Engineer: Which surface of the target does this nanobody cover? The target is an ABM domain-containing protein.

Target sequence: MHNEITCVFSLEVQPGKFDEFKQLVAQIVPLAGAEPGTIMYEYSASHDGNTAHIVERYRDSRAIVEHVEQTFGPYAERFLSLVKVKGLVVYGNPDTGARQKLNAFAPIYLSQFDGFKRWD

Starting nanobody: QVQLVESGGGMVQPGGSLRLSCAASGFSLSDYALSWVRRAPGKGPEWVSTIERDGITTNYADSVKGRFTISRDNAKNTLYLQMNSLKPEDTALYYCAARNEESGTAHWGQGTQVTVSS

Co-folded model of the target and the binder:
């Protein structure tokens, strides 16, 4: 529970690129779904397609590193040609290895201080 | 208008050195944590180093530790990266970023190319 990490990416979709972005995401999502440490991996967009968020939840820091290296890495150049990362907020306490991967997006790290999660 | 402009990139042989600069205009860097991030061809972004607002607290990726030194000069509104003992795997487009720790917003530059080859 305290090992889980949530990441929320805020993205700006490049003008005219939303359909291409959806096509790329359709390739990435099934691969992320095969990762045993990835609990949640959801893309949501504004009606006009100009803004998108990703909500990601990982069982631990190792799951983040595996996702970044094995799943996202091969698609990163194409992905970042279609969107601009406007922000990243990281909830939890990722270890040094995970932070080195996440730092590429200049995140804010926030530690949980109160709240709950339903038993899963 | 808020802008970050990187400079100092170029071609260098393995073992060589370069010094990158990132000049800010339209805002003061003193309120920001500052980072260097690089993108090699066909690869995702890789964090290189961060220097905090205090100008003292620094962190480096394992791949550059001992070879690169991040620094800032708030009077010149400029961020620096001294790169020594360069290797071919350091070839990349190097970006600077300034993150406001309170708002979570970040400003990014356009990047400066570093090519390390014989």
């Amino acid at each position: 529970m305290h090992n889980e990490i949530t990441c929320v990416f805020s993205l700006e979709v490049q003008p005219g690129k939303f359909d291409e972005f959806k096509q790329l995401v359709a390739q990435i999502v099934p691969l992320a779904g095969a990762e045993p440490g990835t609990i949640m991996y959801e893309y949501s967009a504004s009606h006009d397609g100009n803004t998108a968020h990703i909500v990601e939840r990982y069982r631990d820091s190792r799951a983040i590193v595996e996702h970044v290296e094995q799943t996202f890495g091969p698609y990163a150049e194409r992905f970042l040609s279609l969107v601009k990362v406007k922000g990243l907020v990281v909830y939890g306490n990722p270890d040094t290895g995970a932070r080195q991967k996440l730092n590429a997006f200049a995140p804010i790290y926030l530690s949980q201080f109160d709240g709950f999660k339903r038993w899963d | 208008q808020v802008q970050l402009v990187e400079s100092g990139g170029g071609m260098v042989q393995p073992g060589g050195s370069l010094r990158l600069s990132c000049a800010a205009s339209g805002f003061s860097l003193s309120d920001y944590a500052l980072s260097w991030v690089r993108r090699a061809p066909g690869k995702g972004p890789e964090w290189v180093s961060t220097i905090e607002r205090d100008g003292i607290t620094t962190n480096y990726a394992d791949s550059v530790k001992g070879r690169f030194t991040i620094s800032r000069d708030n009077a010149k509104n400029t961020l620096y990266l001294q790169m020594n003992s360069l290797k071919p795997e350091d070839t990349a487009l190097y970006y600077c970023a300034a993150r406001n720790e309170e708002s979570g917003t970040a400003h990014w530059g356009q990047g400066t190319q570093v090519t390390v080859s014989s």

Analyst: It covers a patch of helices and the adjoining loop and strand, mostly with its framework. With each chain numbered sequentially, not by an antibody scheme, binder V37, R39, P45 and W47 lie over target L80, Q100, N103, A104 and F105. Binder D62 hydrogen-bonds to target Q100, and binder W108 rests on target F105 and A106. From the binder's CDR3 loop, R99 reaches target A106, P107 and I108. All structures and binding outcomes here are computed, not measured.

Engineer: What happens with S103W in CDR3, where the serine has no lasting contact with the target?

Analyst: That design ranks far worse than the start. It has no reliably predicted placement on the target, so contacts cannot explain the drop. Perhaps the bulky tryptophan disturbs the loop's shape.

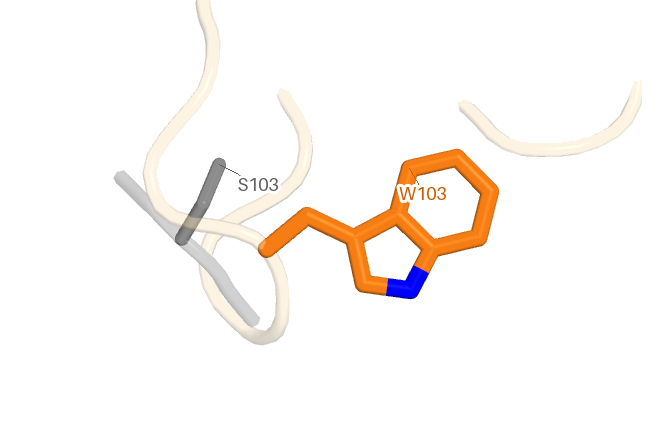
Binder S103W laid onto the earlier pose, old side chain gray and new orange, with no target residue (otherwise blue) near enough to draw. The close-ups each come from a single predicted structure, whose polar contacts are dashed; some don't hold up in repeat predictions, and the text doesn't count them.

Engineer: And G104A? That binder glycine only grazes target I108.

Analyst: It ranks worse, leaving the starting design as the current lead. Alanine also just grazes target I108, while binder E101 comes to rest against that residue. These contacts don't account for the decline.

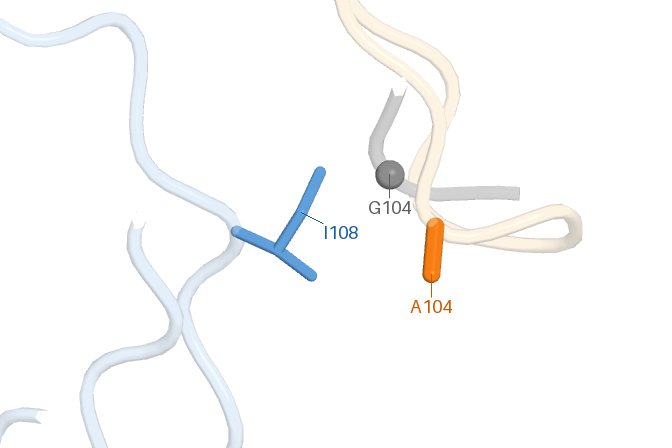
Binder G104A beside target I108.

Engineer: Binder N100 has no consistent partner on the target. How does N100S fare?

Analyst: This design ranks better and becomes the current lead. The serine only brushes target I108, but farther along CDR3, binder A106 gains a backbone-to-backbone hydrogen bond with target K86. The benefit may be indirect, with the loop settling against the target's strand.

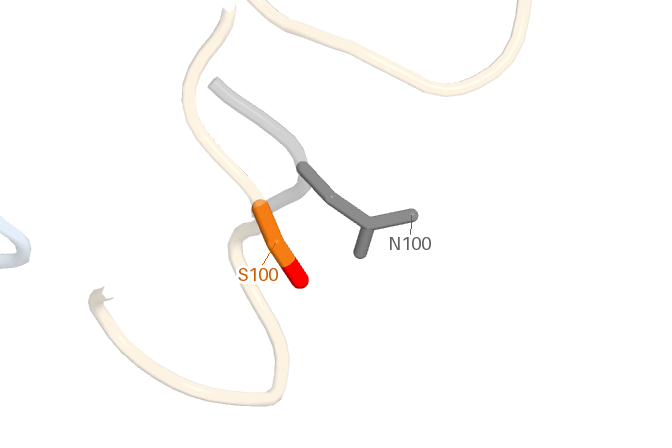
Binder N100S, with no target residue close enough to show.

Engineer: What about E101M, given that the glutamate makes only glancing contact with target I108?

Analyst: Methionine ranks worse, so glutamate stays. The contact with target I108 remains marginal, which suggests that the binder gives up a well-solvated charge without burying the hydrophobic replacement.

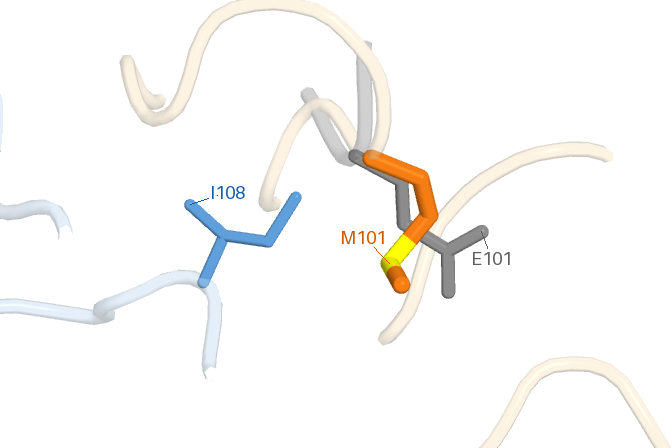
Binder E101M near target I108.

Engineer: In the current lead, binder R99 lies against target A106, P107 and I108 and hydrogen-bonds to the P107 backbone. What does R99S do?

Analyst: It ranks better, and the current lead now carries R99S with N100S. Serine hydrogen-bonds to the backbone of target A106 and sits against target I108. Binder E101 also closes onto I108, and binder W108 gains a hydrogen bond to the backbone of target V85. A small side chain here probably lets the surfaces fit more closely.

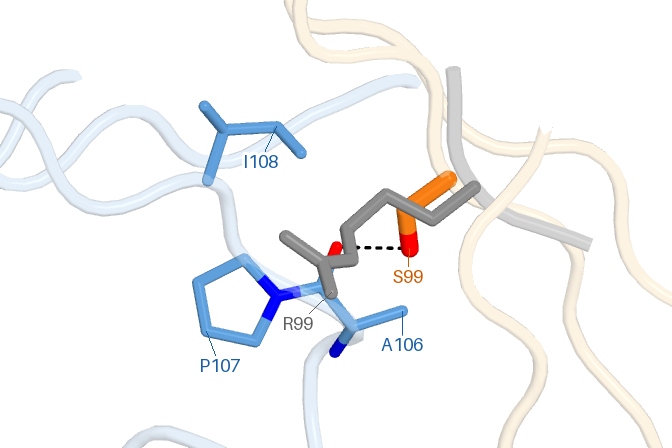
Binder R99S with target A106, P107 and I108.

Engineer: Binder S100 just skims target I108. Does S100Q change anything?

Analyst: The design ranks about the same, and serine is retained. Glutamine skims I108 too. Binder S99 trades its hydrogen bond to target A106 for simple packing, with no evident cost.

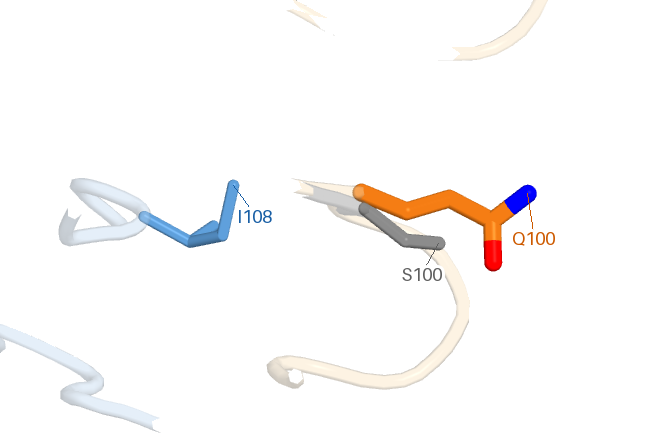
Binder S100Q near target I108.

Engineer: How about S99N, replacing the serine that bonds to the target A106 backbone and leans on target I108?

Analyst: That ranks worse than the current lead. Asparagine hydrogen-bonds to the backbones of target A106 and P107, but its packing against I108 is gone, as is the bond from binder W108 to target V85. The extra polar contact apparently cannot make up for a poorer fit.

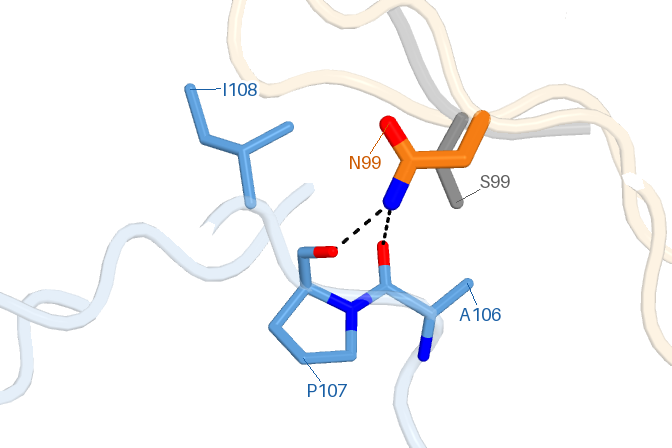
Binder S99N alongside target A106, P107 and I108.

Engineer: The binder's own A106 pairs its backbone with that of target K86. What comes of A106K?

Analyst: Lysine ranks far worse, and the prediction yields no dependable binding arrangement. A long side chain might obstruct the backbone pairing, though there are no trustworthy contacts to confirm that.

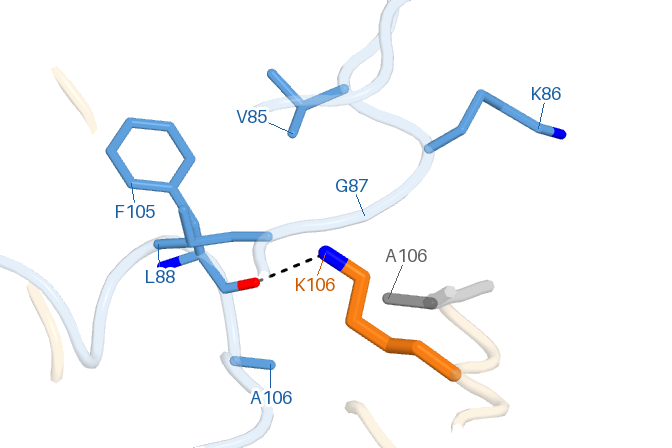
Binder A106K with target V85 through L88, F105 and A106.

Engineer: Binder G104 now lightly touches target K86 through V89, plus I108. How does G104A do in this setting?

Analyst: Here it ranks about level with the current lead and is not kept. Alanine brushes target G87, L88 and V89. Binder T105 gains contact with target K86, while binder S99 loses its hydrogen bond to target A106. The same substitution ranks worse in the starting design, so its effect seems to depend on the surrounding loop.

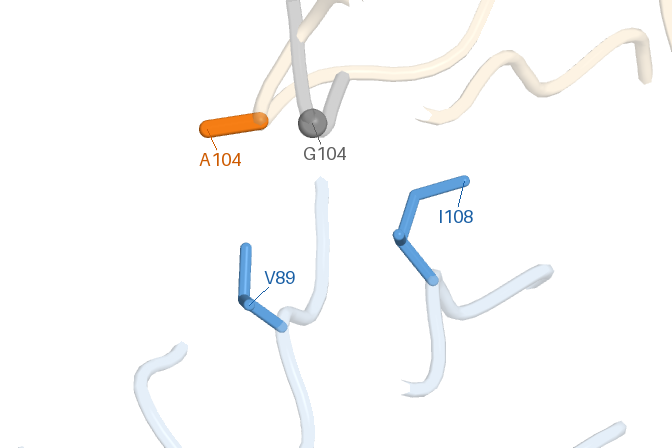
Binder G104A with target V89 and I108.

Engineer: And G104L, from the same glycine with those same faint contacts?

Analyst: Leucine ranks better, joining R99S and N100S in the current lead. It nestles against target V89 and I108. Both are hydrophobic strand residues, and leucine probably has the reach to cover them where glycine and alanine fall short.

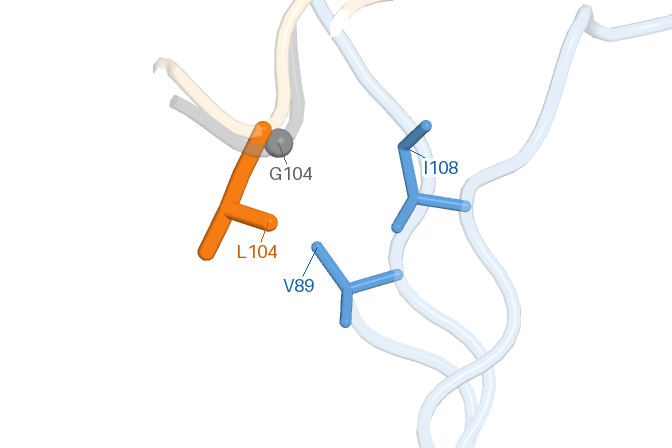
Binder G104L with target V89 and I108.

Engineer: Binder S99 now rests against target A106. What is the result of S99D?

Analyst: The design ranks worse, even though aspartate contacts both target A106 and I108. Partly burying a charge may be costly. Since neutral asparagine and long arginine also trail serine, size is a plausible common cause.

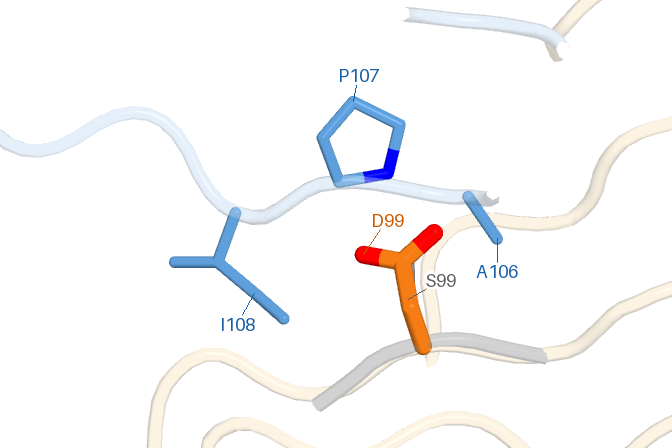
Binder S99D near target A106, P107 and I108.

Engineer: What does A106E do at the binder alanine that pairs with target K86?

Analyst: It ranks far worse. Glutamate lies on target G87 and hydrogen-bonds to the backbone of target L88, but the K86 pairing disappears. Binder W47 also loses target A104, binder L104 loses target V89, and binder W108 loses its bond to target V85. Losses reaching into the framework suggest that the nanobody shifts. With lysine also faring badly, the sign of the charge is unlikely to be the issue.

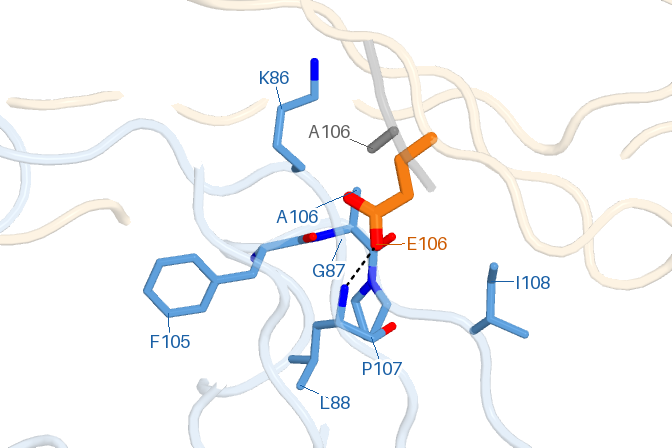
Binder A106E with target K86 through L88 and F105 through I108.

Engineer: And A106L, an uncharged substitution for that same backbone-paired alanine?

Analyst: This too ranks far worse. Leucine presses against target K86 without the backbone hydrogen bond, and binder L104 comes away from target V89. That points to limited room more than to charge.

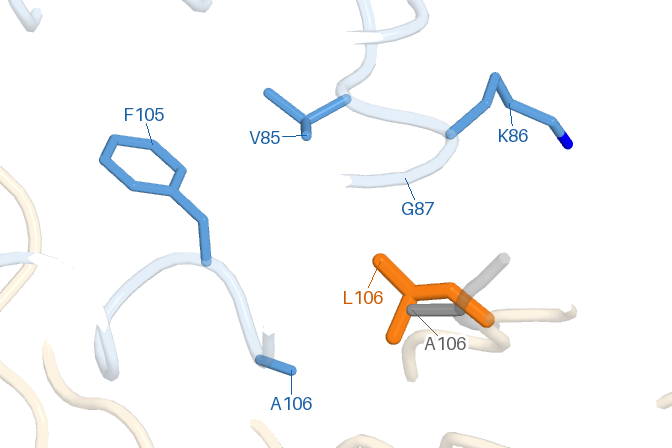
Binder A106L with target V85, K86, G87, F105 and A106.

Engineer: Binder T105 has only slight contact with target K86 and G87. How does T105S compare?

Analyst: The ranking is essentially unchanged, so threonine remains. Serine makes the same light contacts, suggesting that threonine's methyl group contributes little.

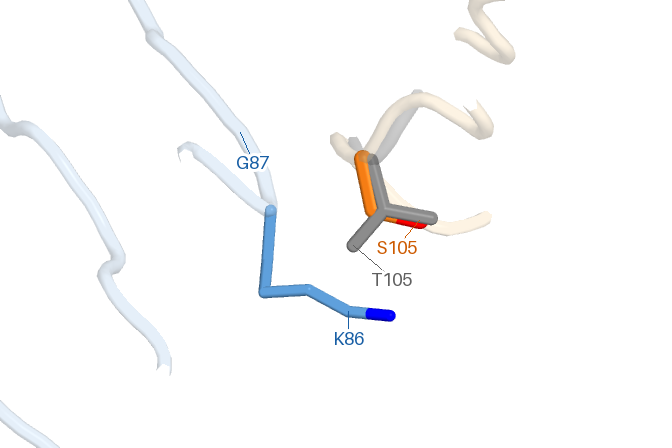
Binder T105S beside target K86 and G87.

Engineer: What about L104E, where the leucine covers target V89 and I108?

Analyst: Glutamate ranks worse. It keeps contact with V89 but not I108, and although binder T105 picks up target K86, the bond from binder W108 to target V85 is lost. A carboxylate is probably a poor match for this nonpolar patch.

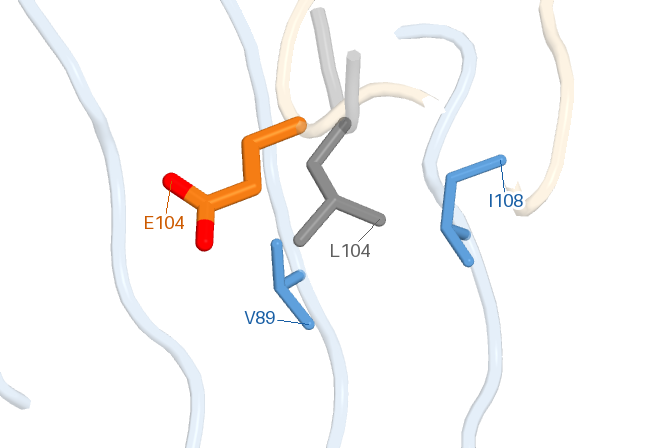
Binder L104E beside target V89 and I108.

Engineer: How does A106F turn out, starting again from the alanine's backbone bond to target K86?

Analyst: It ranks worse than the current lead. Phenylalanine spreads over target G87, L88, V89, P107 and I108, yet the K86 bond is absent. Binder L104 loses target V89, and binder W108 loses its bond to target V85. The broad new contact may explain why the drop is smaller than with leucine, but it appears to displace more useful interactions.

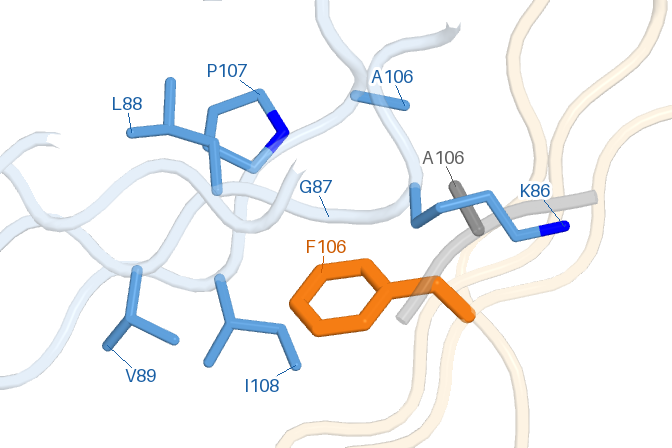
Binder A106F with target K86 through V89 and A106 through I108.

Engineer: And L104F, in place of the leucine lying against target V89 and I108?

Analyst: The two rank about equally, and leucine stays. Phenylalanine holds those contacts and extends to target L110. The patch seems to accept a larger hydrophobic group without rewarding the extra reach.

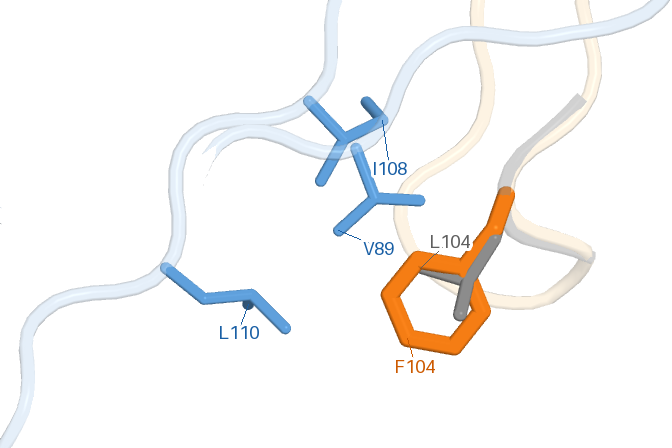
Binder L104F with target V89, I108 and L110.

Engineer: Binder E101 sits against target I108 in the current lead. What happens with E101L?

Analyst: That design ranks worse. Leucine sits against I108 as well, so the contacts leave the difference unexplained. Together with methionine, it hints that this position prefers a polar or charged end facing the solvent.

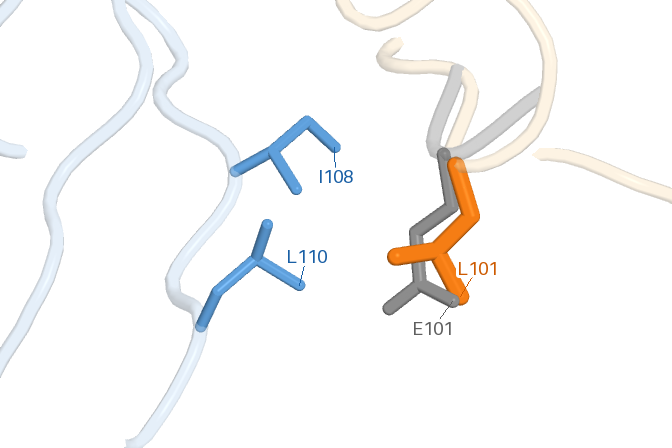
Binder E101L near target I108 and L110.

Engineer: What does L104V do, replacing the leucine that spans target V89 and I108?

Analyst: Valine ranks worse. It retains V89 but loses I108. As with glutamate, binder T105 gains target K86 while binder W108 loses its bond to target V85. Valine is likely too short to bridge the patch, so being hydrophobic is not sufficient.

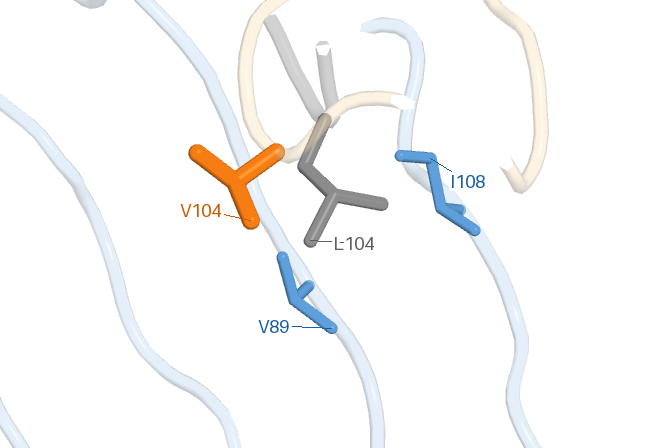
Binder L104V beside target V89 and I108.

Engineer: Which design comes out best overall?

Analyst: The one carrying R99S, N100S and G104L. It ranks far better than the start, and its interface is predicted with confidence.

Final sequence: QVQLVESGGGMVQPGGSLRLSCAASGFSLSDYALSWVRRAPGKGPEWVSTIERDGITTNYADSVKGRFTISRDNAKNTLYLQMNSLKPEDTALYYCAASSEESLTAHWGQGTQVTVSS

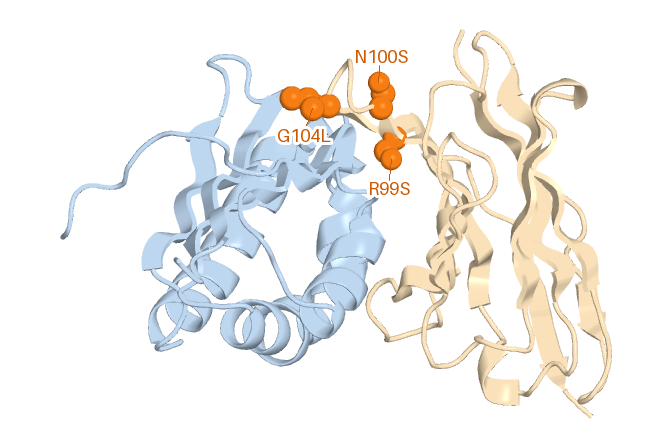
The whole final complex, target pale blue and binder pale orange, with side chains that differ from the start as orange spheres.

Engineer: So what does this target want from a binder?

Analyst: The predictions favor a framework that covers the helices and a CDR3 that fits closely along the strands. Binder V37, R39, P45 and W47 cover target L80, Q100 and N103 through F105, and the backbone of binder G42 hydrogen-bonds to target E77. Binder W108 lies on target F105 and A106 while bonding to the target V85 backbone. No design varies these framework positions, so their preferences remain open.

In the binder's CDR3, the predictions favor a small serine at 99, beside the target's loop, and alanine at 106, where the backbone pairs with target K86. Binder position 104 wants a hydrophobic side chain long enough to reach both target V89 and I108, either leucine or phenylalanine. Serine or glutamine serves at binder position 100, glutamate at 101, and threonine or serine at 105.

They disfavor arginine, asparagine or aspartate at binder position 99, methionine or leucine at 101, tryptophan at 103, and short or acidic side chains at 104. Every larger replacement tried for binder A106 ranks worse, even one with broad new contacts, so the better predicted binders are those that cover the hydrophobic patch while keeping the backbone pairing intact.